Tuning a minibinder against a cyanobacterial FHA domain protein

The target is an FHA domain-containing protein from Cyanophyceae, the cyanobacteria. The site is made mostly of loops, which mix small polar side chains and prolines with a few positive charges.

Target sequence: MNELTLKWTEAGQSRTQTLNDQKTYRVGRDPTRCDIVLSHPTVSGLHIEIFFHPANHNFYLKNLRETNPPMINNQKLITGEVILNSGNNIQLGQQQIEVISIDFEHFSIAPTLLFSPDELTSKAPVYLNPVQYGLQCPQCDHVSSYEQLNVGCPWCGTSLAAAVSVVLSTQ

The starting design, a two-helix minibinder of 83 residues: NNFDFNREDYSPLEKEIFRLYRKVERYRRRLRRKLRRYKRKLAKISSSKEKRRLKARKRRDTAGLLDKVSRYLTRLMAAAALK

Backbone model:
């Protein structure tokens, strides 16, 4: 299986995500449209796609925006697609994302696809009836909303990257 | 600031989102500096009574800046949701 691994930081916390060659990954701020959801407010709701092109044997990034274009290695991708390589830097708004590895399968016989209903359709939205969560500041115990993850605790300014998620009253 | 607002590559809404983000970041830095000063002051006090007094002063002294961070953050998130 061909795989690409992304790494980025949200409010001082390192995140990684491995993408495979079995689907197109949508990346952006909107959890109802994206497979990889970024919380940074300068990221567009549906910003880019990342996918594997079998004929070219490469991973590609496609710009989905007319404005707020992604930058790859500090170069704006106004329209179209670009090949991704290990070590590339992707910037969506002010969010930085690194391609830390690309692992190509040797002598690939295409992976056997096990058809499942879930793989043939878009997943249902995750948050049809969401549980409310808060972030408890590790310094002062103030509970903040998830929107403050990239801002930090409003009481003490401590990064919420190490915050404990607590369940708020269900609504 | 590394962001170039003079380009046609950004909509008026996106420019406003970036401006609000910068403002939130500026207020957060001011708040962090103030909170660090109170942390240093609290570290020098051994009396529980004096610690409680200083913590109460900290809350009063930072309330306005907390309000500004919260208000601009709310505007930022509302603008970002439109995009």
């Amino acid at each position: 299986m061909n795989e690409l691994t992304l790494k980025w930081t949200e409010a001082g916390q390192s995140r990684t995500q491995t993408l495979n060659d079995q689907k197109t990954y949508r990346v952006g701020r909107d959890p109802t449209r994206c497979d990889i959801v970024l919380s940074h407010p300068t990221v567009s709701g549906l910003h880019i796609e990342i996918f594997f092109h079998p004929a070219n044997h490469n991973f590609y990034l496609k710009n989905l925006r007319e404005t707020n274009p992604p930058m790859i290695n500090n170069q704006k991708l106004i329209t179209g697609e670009v090949i991704l390589n290990s070590g590339n830097n992707i910037q969506l708004g002010q969010q930085q994302i690194e391609v830390i590895s690309i692992d190509f399968e040797h002598f690939s016989i295409a992976p056997t696809l096990l058809f499942s209903p879930d793989e043939l359709t878009s997943k249902a939205p995750v948050y049809l009836n969401p549980v409310q969560y808060g972030l408890q500041c590790p310094q002062c115990d103030h509970v903040s909303s998830y929107e403050q993850l990239n801002v930090g605790c409003p009481w003490c300014g401590t990064s919420l990257a190490a915050a404990v998620s607590v369940v708020l009253s269900t609504q | 600031n590394n962001f170039d607002f003079n380009r046609e590559d950004y909509s008026p809404l996106e420019k406003e989102i970036f401006r609000l983000y910068r403002k939130v970041e500026r207020y957060r830095r001011r708040l962090r500096r103030k909170l660090r000063r109170y942390k240093r002051k609290l570290a020098k006090i051994s009396s529980s009574k004096e610690k409680r007094r200083l913590k109460a002063r900290k809350r009063r002294d930072t309330a306005g800046l907390l309000d500004k961070v919260s208000r601009y953050l709310t505007r930022l998130m509302a603008a970002a949701a439109l995009k």

All structures and binding outcomes here are computed predictions, not measurements.

At the start, the binder's Asp9, Tyr10 and Glu14 lie along the target loop from Thr67 to Pro69. Ile17, Phe18 and Tyr21 on its first helix gather around target Thr42, and its second helix rests on target Pro41. Each mutant is built from, and compared with, the best design so far, called the working design.

When binder Arg7 changes to Asp, predicted affinity moves sharply upward. The arginine, in the binder's opening loop, has no lasting partner, whereas the aspartate forms a salt bridge with target Lys76 and the binder shifts position. Reversing the charge plausibly suits this positive patch. The mutant becomes the working design.

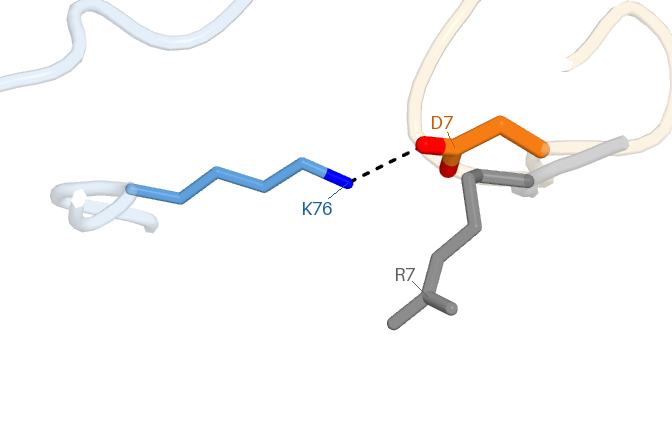
Arg7 to Asp beside target Lys76, with the old side chain in gray, the new one in orange and the target in blue. The close-ups each come from a single predicted structure, whose polar contacts are dashed; only those that persist from model to model count as bonds in the text.

There is reason to expect that Tyr21 to His makes binding much weaker. The tyrosine hydrogen-bonds to target His40 and lies against His40, Thr42 and Gln94. With histidine, the binder cannot be placed reliably, perhaps because the smaller ring cannot span those residues. Tyr21 stays.

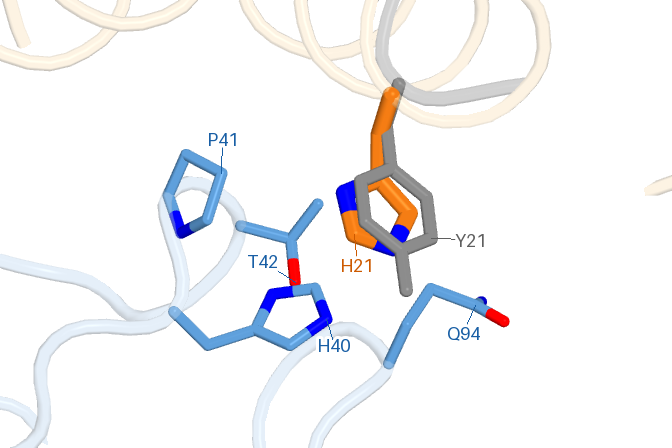
Tyr21 to His, laid onto the earlier pose, with target His40, Pro41, Thr42 and Gln94.

Applied at the binder's C-terminus, Lys83 to Asp is predicted to be roughly neutral for binding. A hydrogen bond to the backbone of target Val43 gives way to a salt bridge with target Arg29. The pose shifts, and binder Glu14 pairs with target Arg65. These attractive-looking contacts bring no clear benefit, so the lysine remains.

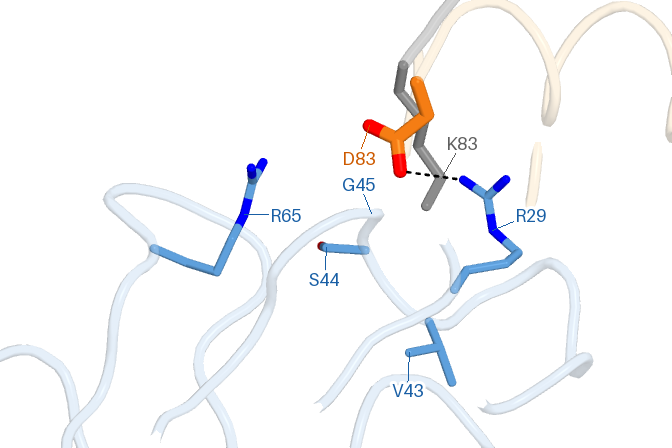
Lys83 to Asp, with target Arg29, Val43, Ser44, Gly45 and Arg65.

Under Tyr10 to Val, Glu14 to Asn and Tyr21 to Gln together, computed affinity falls steeply. Beforehand, binder Tyr10 covers target Asn68 and Pro69, Glu14 hydrogen-bonds to target Thr67, and Tyr21 to target His40. Afterward, no dependable binding arrangement emerges. Losing aromatic surface is a likely cause, but the blame cannot be divided, and all three mutations are dropped.

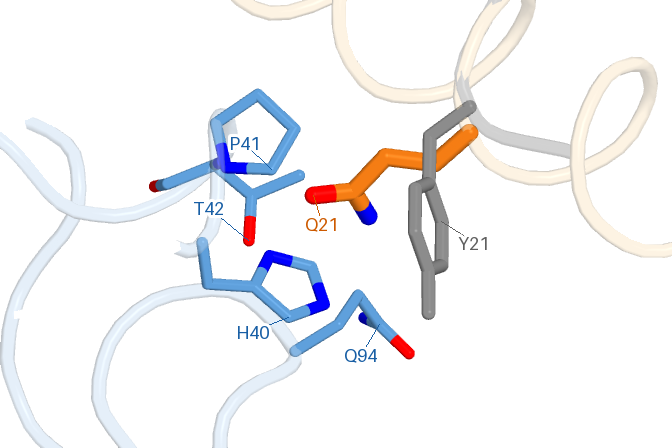
Tyr21 to Gln, laid onto the earlier pose, with target His40, Pro41, Thr42 and Gln94.

We can expect Arg22 to Phe, on the first helix, to make binding stronger. The arginine has no consistent hold on the target, while the phenylalanine settles against target Gln94. Its ring probably extends the aromatic patch formed by binder Phe18 and Tyr21. Phe22 joins the working design.

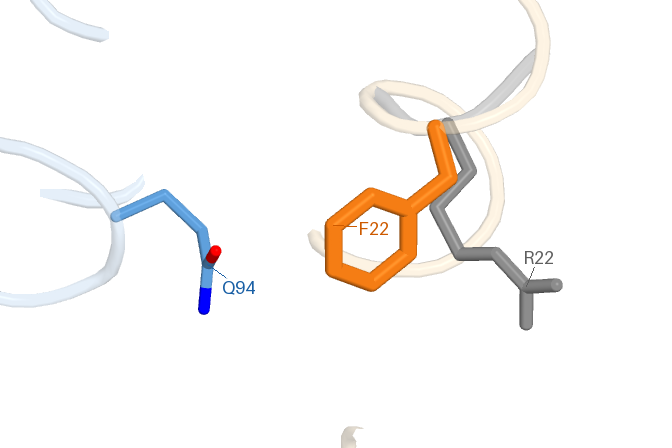
Arg22 to Phe beside target Gln94.

Applied together, Tyr21 to Phe, Phe22 to Tyr and Leu76 to Ala are predicted to be highly detrimental. In a shifted pose, Phe21 touches target His40 and Pro41 but lacks the hydroxyl for a hydrogen bond. Tyr22 lets go of target Gln94, and Ala76 only grazes Pro41, which the leucine pressed against. New contacts from binder Glu14 and Ile17 apparently cannot compensate, and the set is discarded.

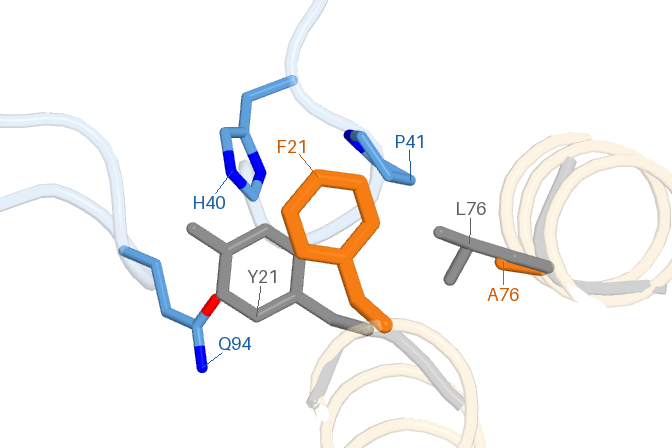
Tyr21 to Phe and Leu76 to Ala, with target His40, Pro41 and Gln94.

Under Ser11 to Tyr, Phe22 to Pro and Lys83 to Thr, modelled affinity moves downward. Tyr11, in the opening loop, meets target Thr67 more fully, and Thr83 trades target Val43 for hydrogen bonds to Arg29 and Gly45. However, Pro22 hardly reaches target Gln94, and binder Glu14 and Tyr21 lose some of their former packing. Proline may disturb the helix, though its effect is not isolated. None is kept.

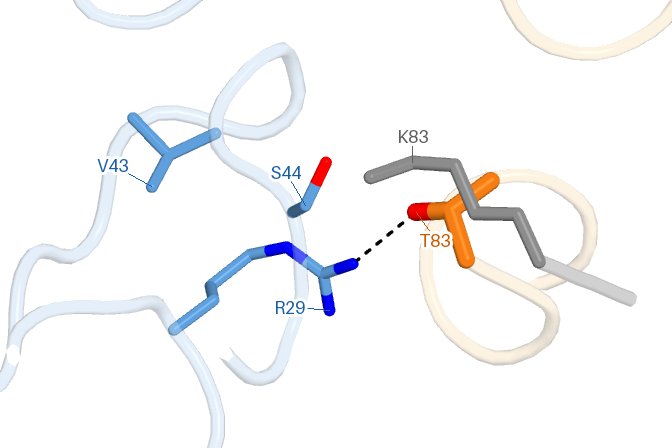
Lys83 to Thr, with target Arg29, Val43 and Ser44.

There is reason to expect that Phe18 to Leu weakens binding greatly. The phenylalanine bridges target Thr42 and the neighboring loop at Gly93 and Gln94. Leucine instead contacts target Pro41 and Thr42, with the binder docked differently. Hydrophobicity alone seems insufficient without the ring's shape and reach, and Phe18 stays.

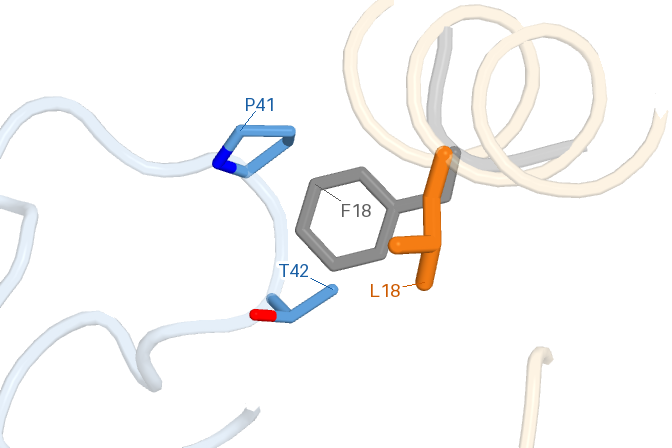
Phe18 to Leu, with target Pro41 and Thr42.

In combination, Asp7 to Leu, Tyr21 to Met and Lys83 to Ser are predicted to be very harmful to binding. Leu7 cannot form the salt bridge with target Lys76, and Met21 keeps target Thr42 and Gln94 but loses His40. The binder shifts, with Ser83 bonding to the backbone of target Gly45 in place of Val43. Any of these losses could matter, and the mutant is set aside.

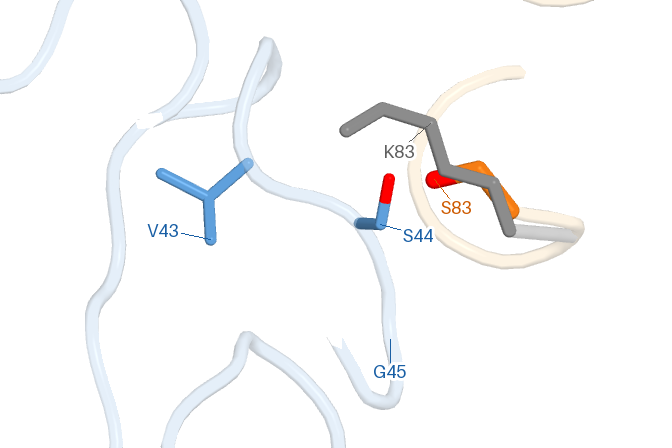
Lys83 to Ser, with target Val43, Ser44 and Gly45.

With Asp7 changed to Trp, predicted affinity declines. The salt bridge to target Lys76 disappears, and the tryptophan finds no stable partner. Binder Arg28 and Leu31 pick up contacts near the target's C-terminus, yet the result suggests that charge serves position 7 better than bulk. Asp7 is retained.

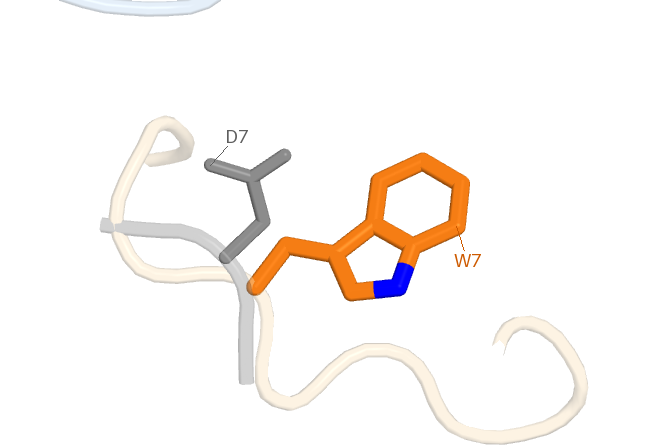
Asp7 to Trp, with no target residue close enough to draw.

Asp9 to Glu, in the opening loop, is expected to make binding weaker. Both acids make a backbone hydrogen bond with target Asn68, lean on Pro69 and pair with Lys76, and the longer glutamate also reaches target Ile78. The contacts do not explain the decline. Asp9 stays.

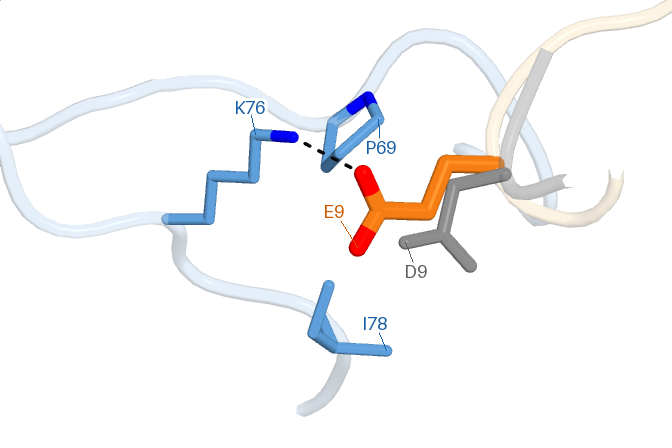
Asp9 to Glu, with target Pro69, Lys76 and Ile78.

Applied to the second helix, Met77 to Phe is predicted to be about neutral. Either side chain rests on target Pro41, so the ring seems to offer nothing that methionine does not already supply. The working design keeps Met77.

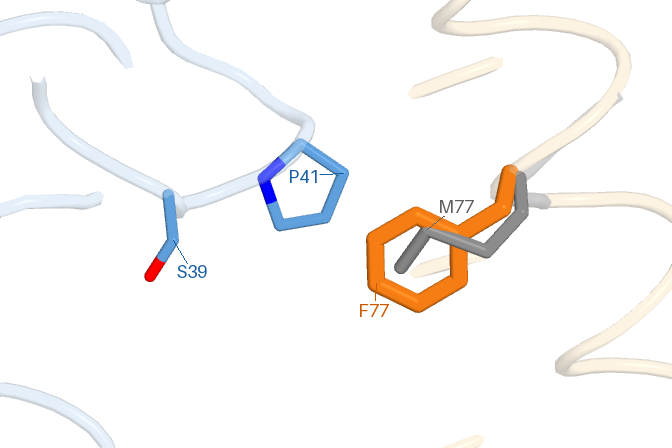
Met77 to Phe, with target Ser39 and Pro41.

Under Phe18 to Asp, computed affinity drops sharply. The ring that covers target Thr42, Gly93 and Gln94 is gone, and the binder has no trustworthy placement. A short, charged side chain is probably a poor substitute for that broad nonpolar face. The mutation is rejected.

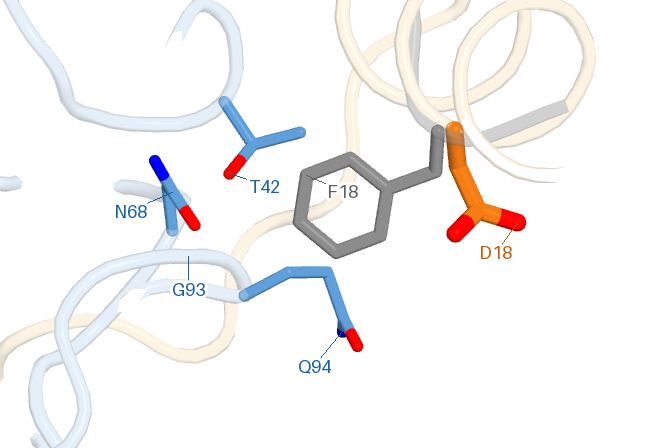
Phe18 to Asp, laid onto the earlier pose, with target Thr42, Asn68, Gly93 and Gln94.

There is reason to expect that Glu14 to Asp, Leu66 to Glu and Lys83 to Asp together make binding stronger. The shorter Asp14 keeps the hydrogen bond to target Thr67 and adds one to the Asn68 backbone, while binder Ser11 settles onto Thr67. Asp83 forms salt bridges with target Arg29 and Arg65, touches Ser44 and bonds to the Gly45 backbone. Position 66, on the second helix, has no regular target contact either way. Since Lys83 to Asp alone is neutral in an earlier background, the gain may depend on its companions. All three enter the working design.

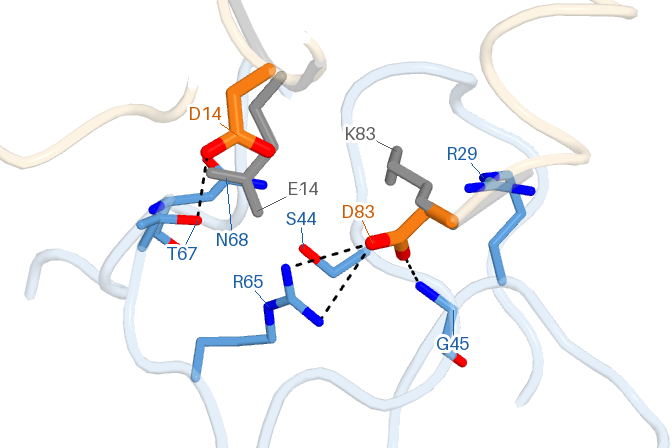
Lys83 to Asp and Glu14 to Asp, with target Arg29, Ser44, Gly45, Arg65, Thr67 and Asn68.

Applied to this binder, Asp9 to Glu, Ser11 to Glu and Leu31 to Met are predicted to be strongly detrimental. Glu9 again reaches target Ile78, Glu11 still meets target Thr67, and position 31 remains unengaged. Binder Asp14 loses its packing against target Asn68, a small change that hardly explains so large a drop. The set is left behind.

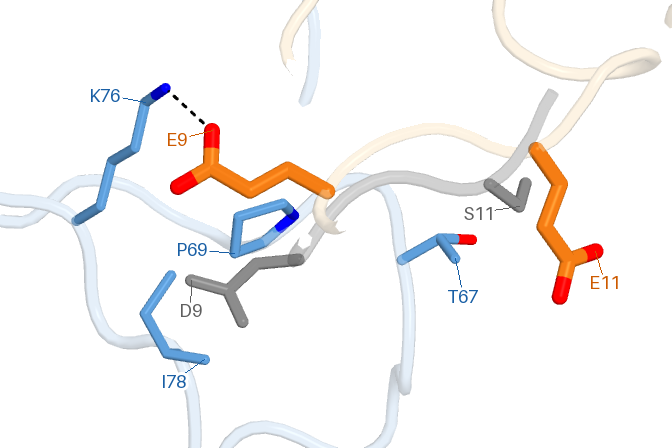
Asp9 to Glu and Ser11 to Glu, with target Thr67, Pro69, Lys76 and Ile78.

Under Ser11 to Gln, Asp14 to Thr and Arg32 to Val, modelled affinity moves far downward. Gln11 stays on target Thr67, and Val32 gives up only a glancing touch on target Val164. Thr14, however, lacks the hydrogen bonds to target Thr67 and Asn68, and binder Asp9 comes away from Asn68 and Pro69. A looser grip on that loop is the likely cost, and these mutations are not kept.

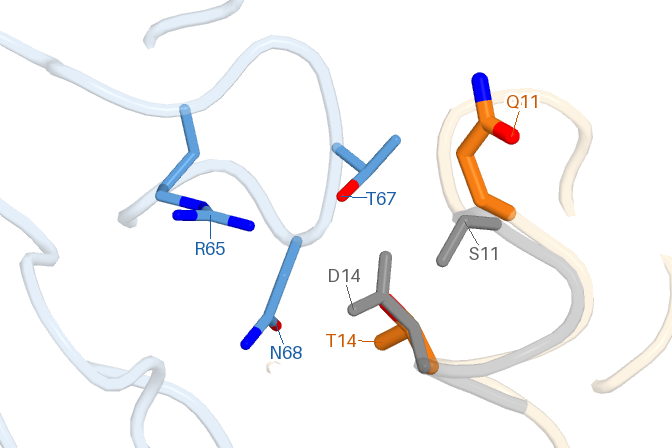
Asp14 to Thr and Ser11 to Gln, with target Arg65, Thr67 and Asn68.

The best design overall carries Arg7 to Asp, Glu14 to Asp, Arg22 to Phe, Leu66 to Glu and Lys83 to Asp. Its interface is modelled with confidence, and it is predicted to bind far better than the start.

Final sequence: NNFDFNDEDYSPLDKEIFRLYFKVERYRRRLRRKLRRYKRKLAKISSSKEKRRLKARKRRDTAGLEDKVSRYLTRLMAAAALD

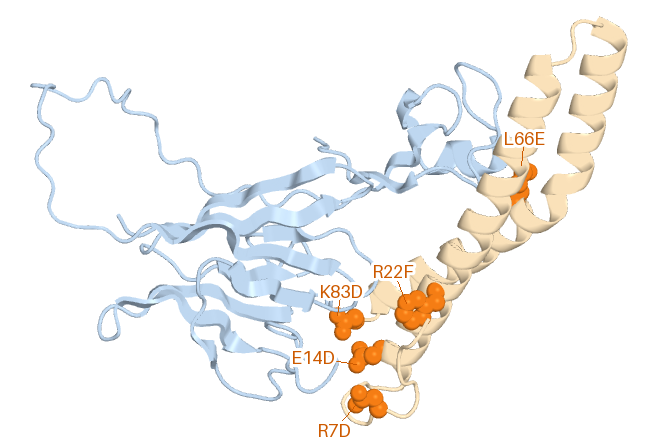
The final complex, with the target in pale blue, the binder in pale orange and side chains that differ from the start as orange spheres.

For this target, the predictions favor a binder with an aromatic center and acidic flanks. In the center, Phe18 spans target Thr42, Gly93 and Gln94, Tyr21 offers a ring and a hydrogen bond to target His40, and Phe22 adds cover over Gln94. Nonpolar residues on the second helix, including Leu76, rest on target Pro41, while position 77 accepts Met or Phe.

On one flank, the favored residues are aspartates at binder positions 7 and 9, facing target Lys76, and an acid at 14 that hydrogen-bonds to the target's Thr67 loop. On the other, binder Asp83 complements target Arg29 and Arg65, though its benefit appears only in combination. The predictions argue against replacing the rings at 18 or 21 with smaller side chains, removing the negative charge at 7 or lengthening the acid at 9. More tentatively, since they occur only alongside other mutations, they also disfavor larger residues at 11, Thr at 14, Pro or Tyr at 22 and Ala at 76.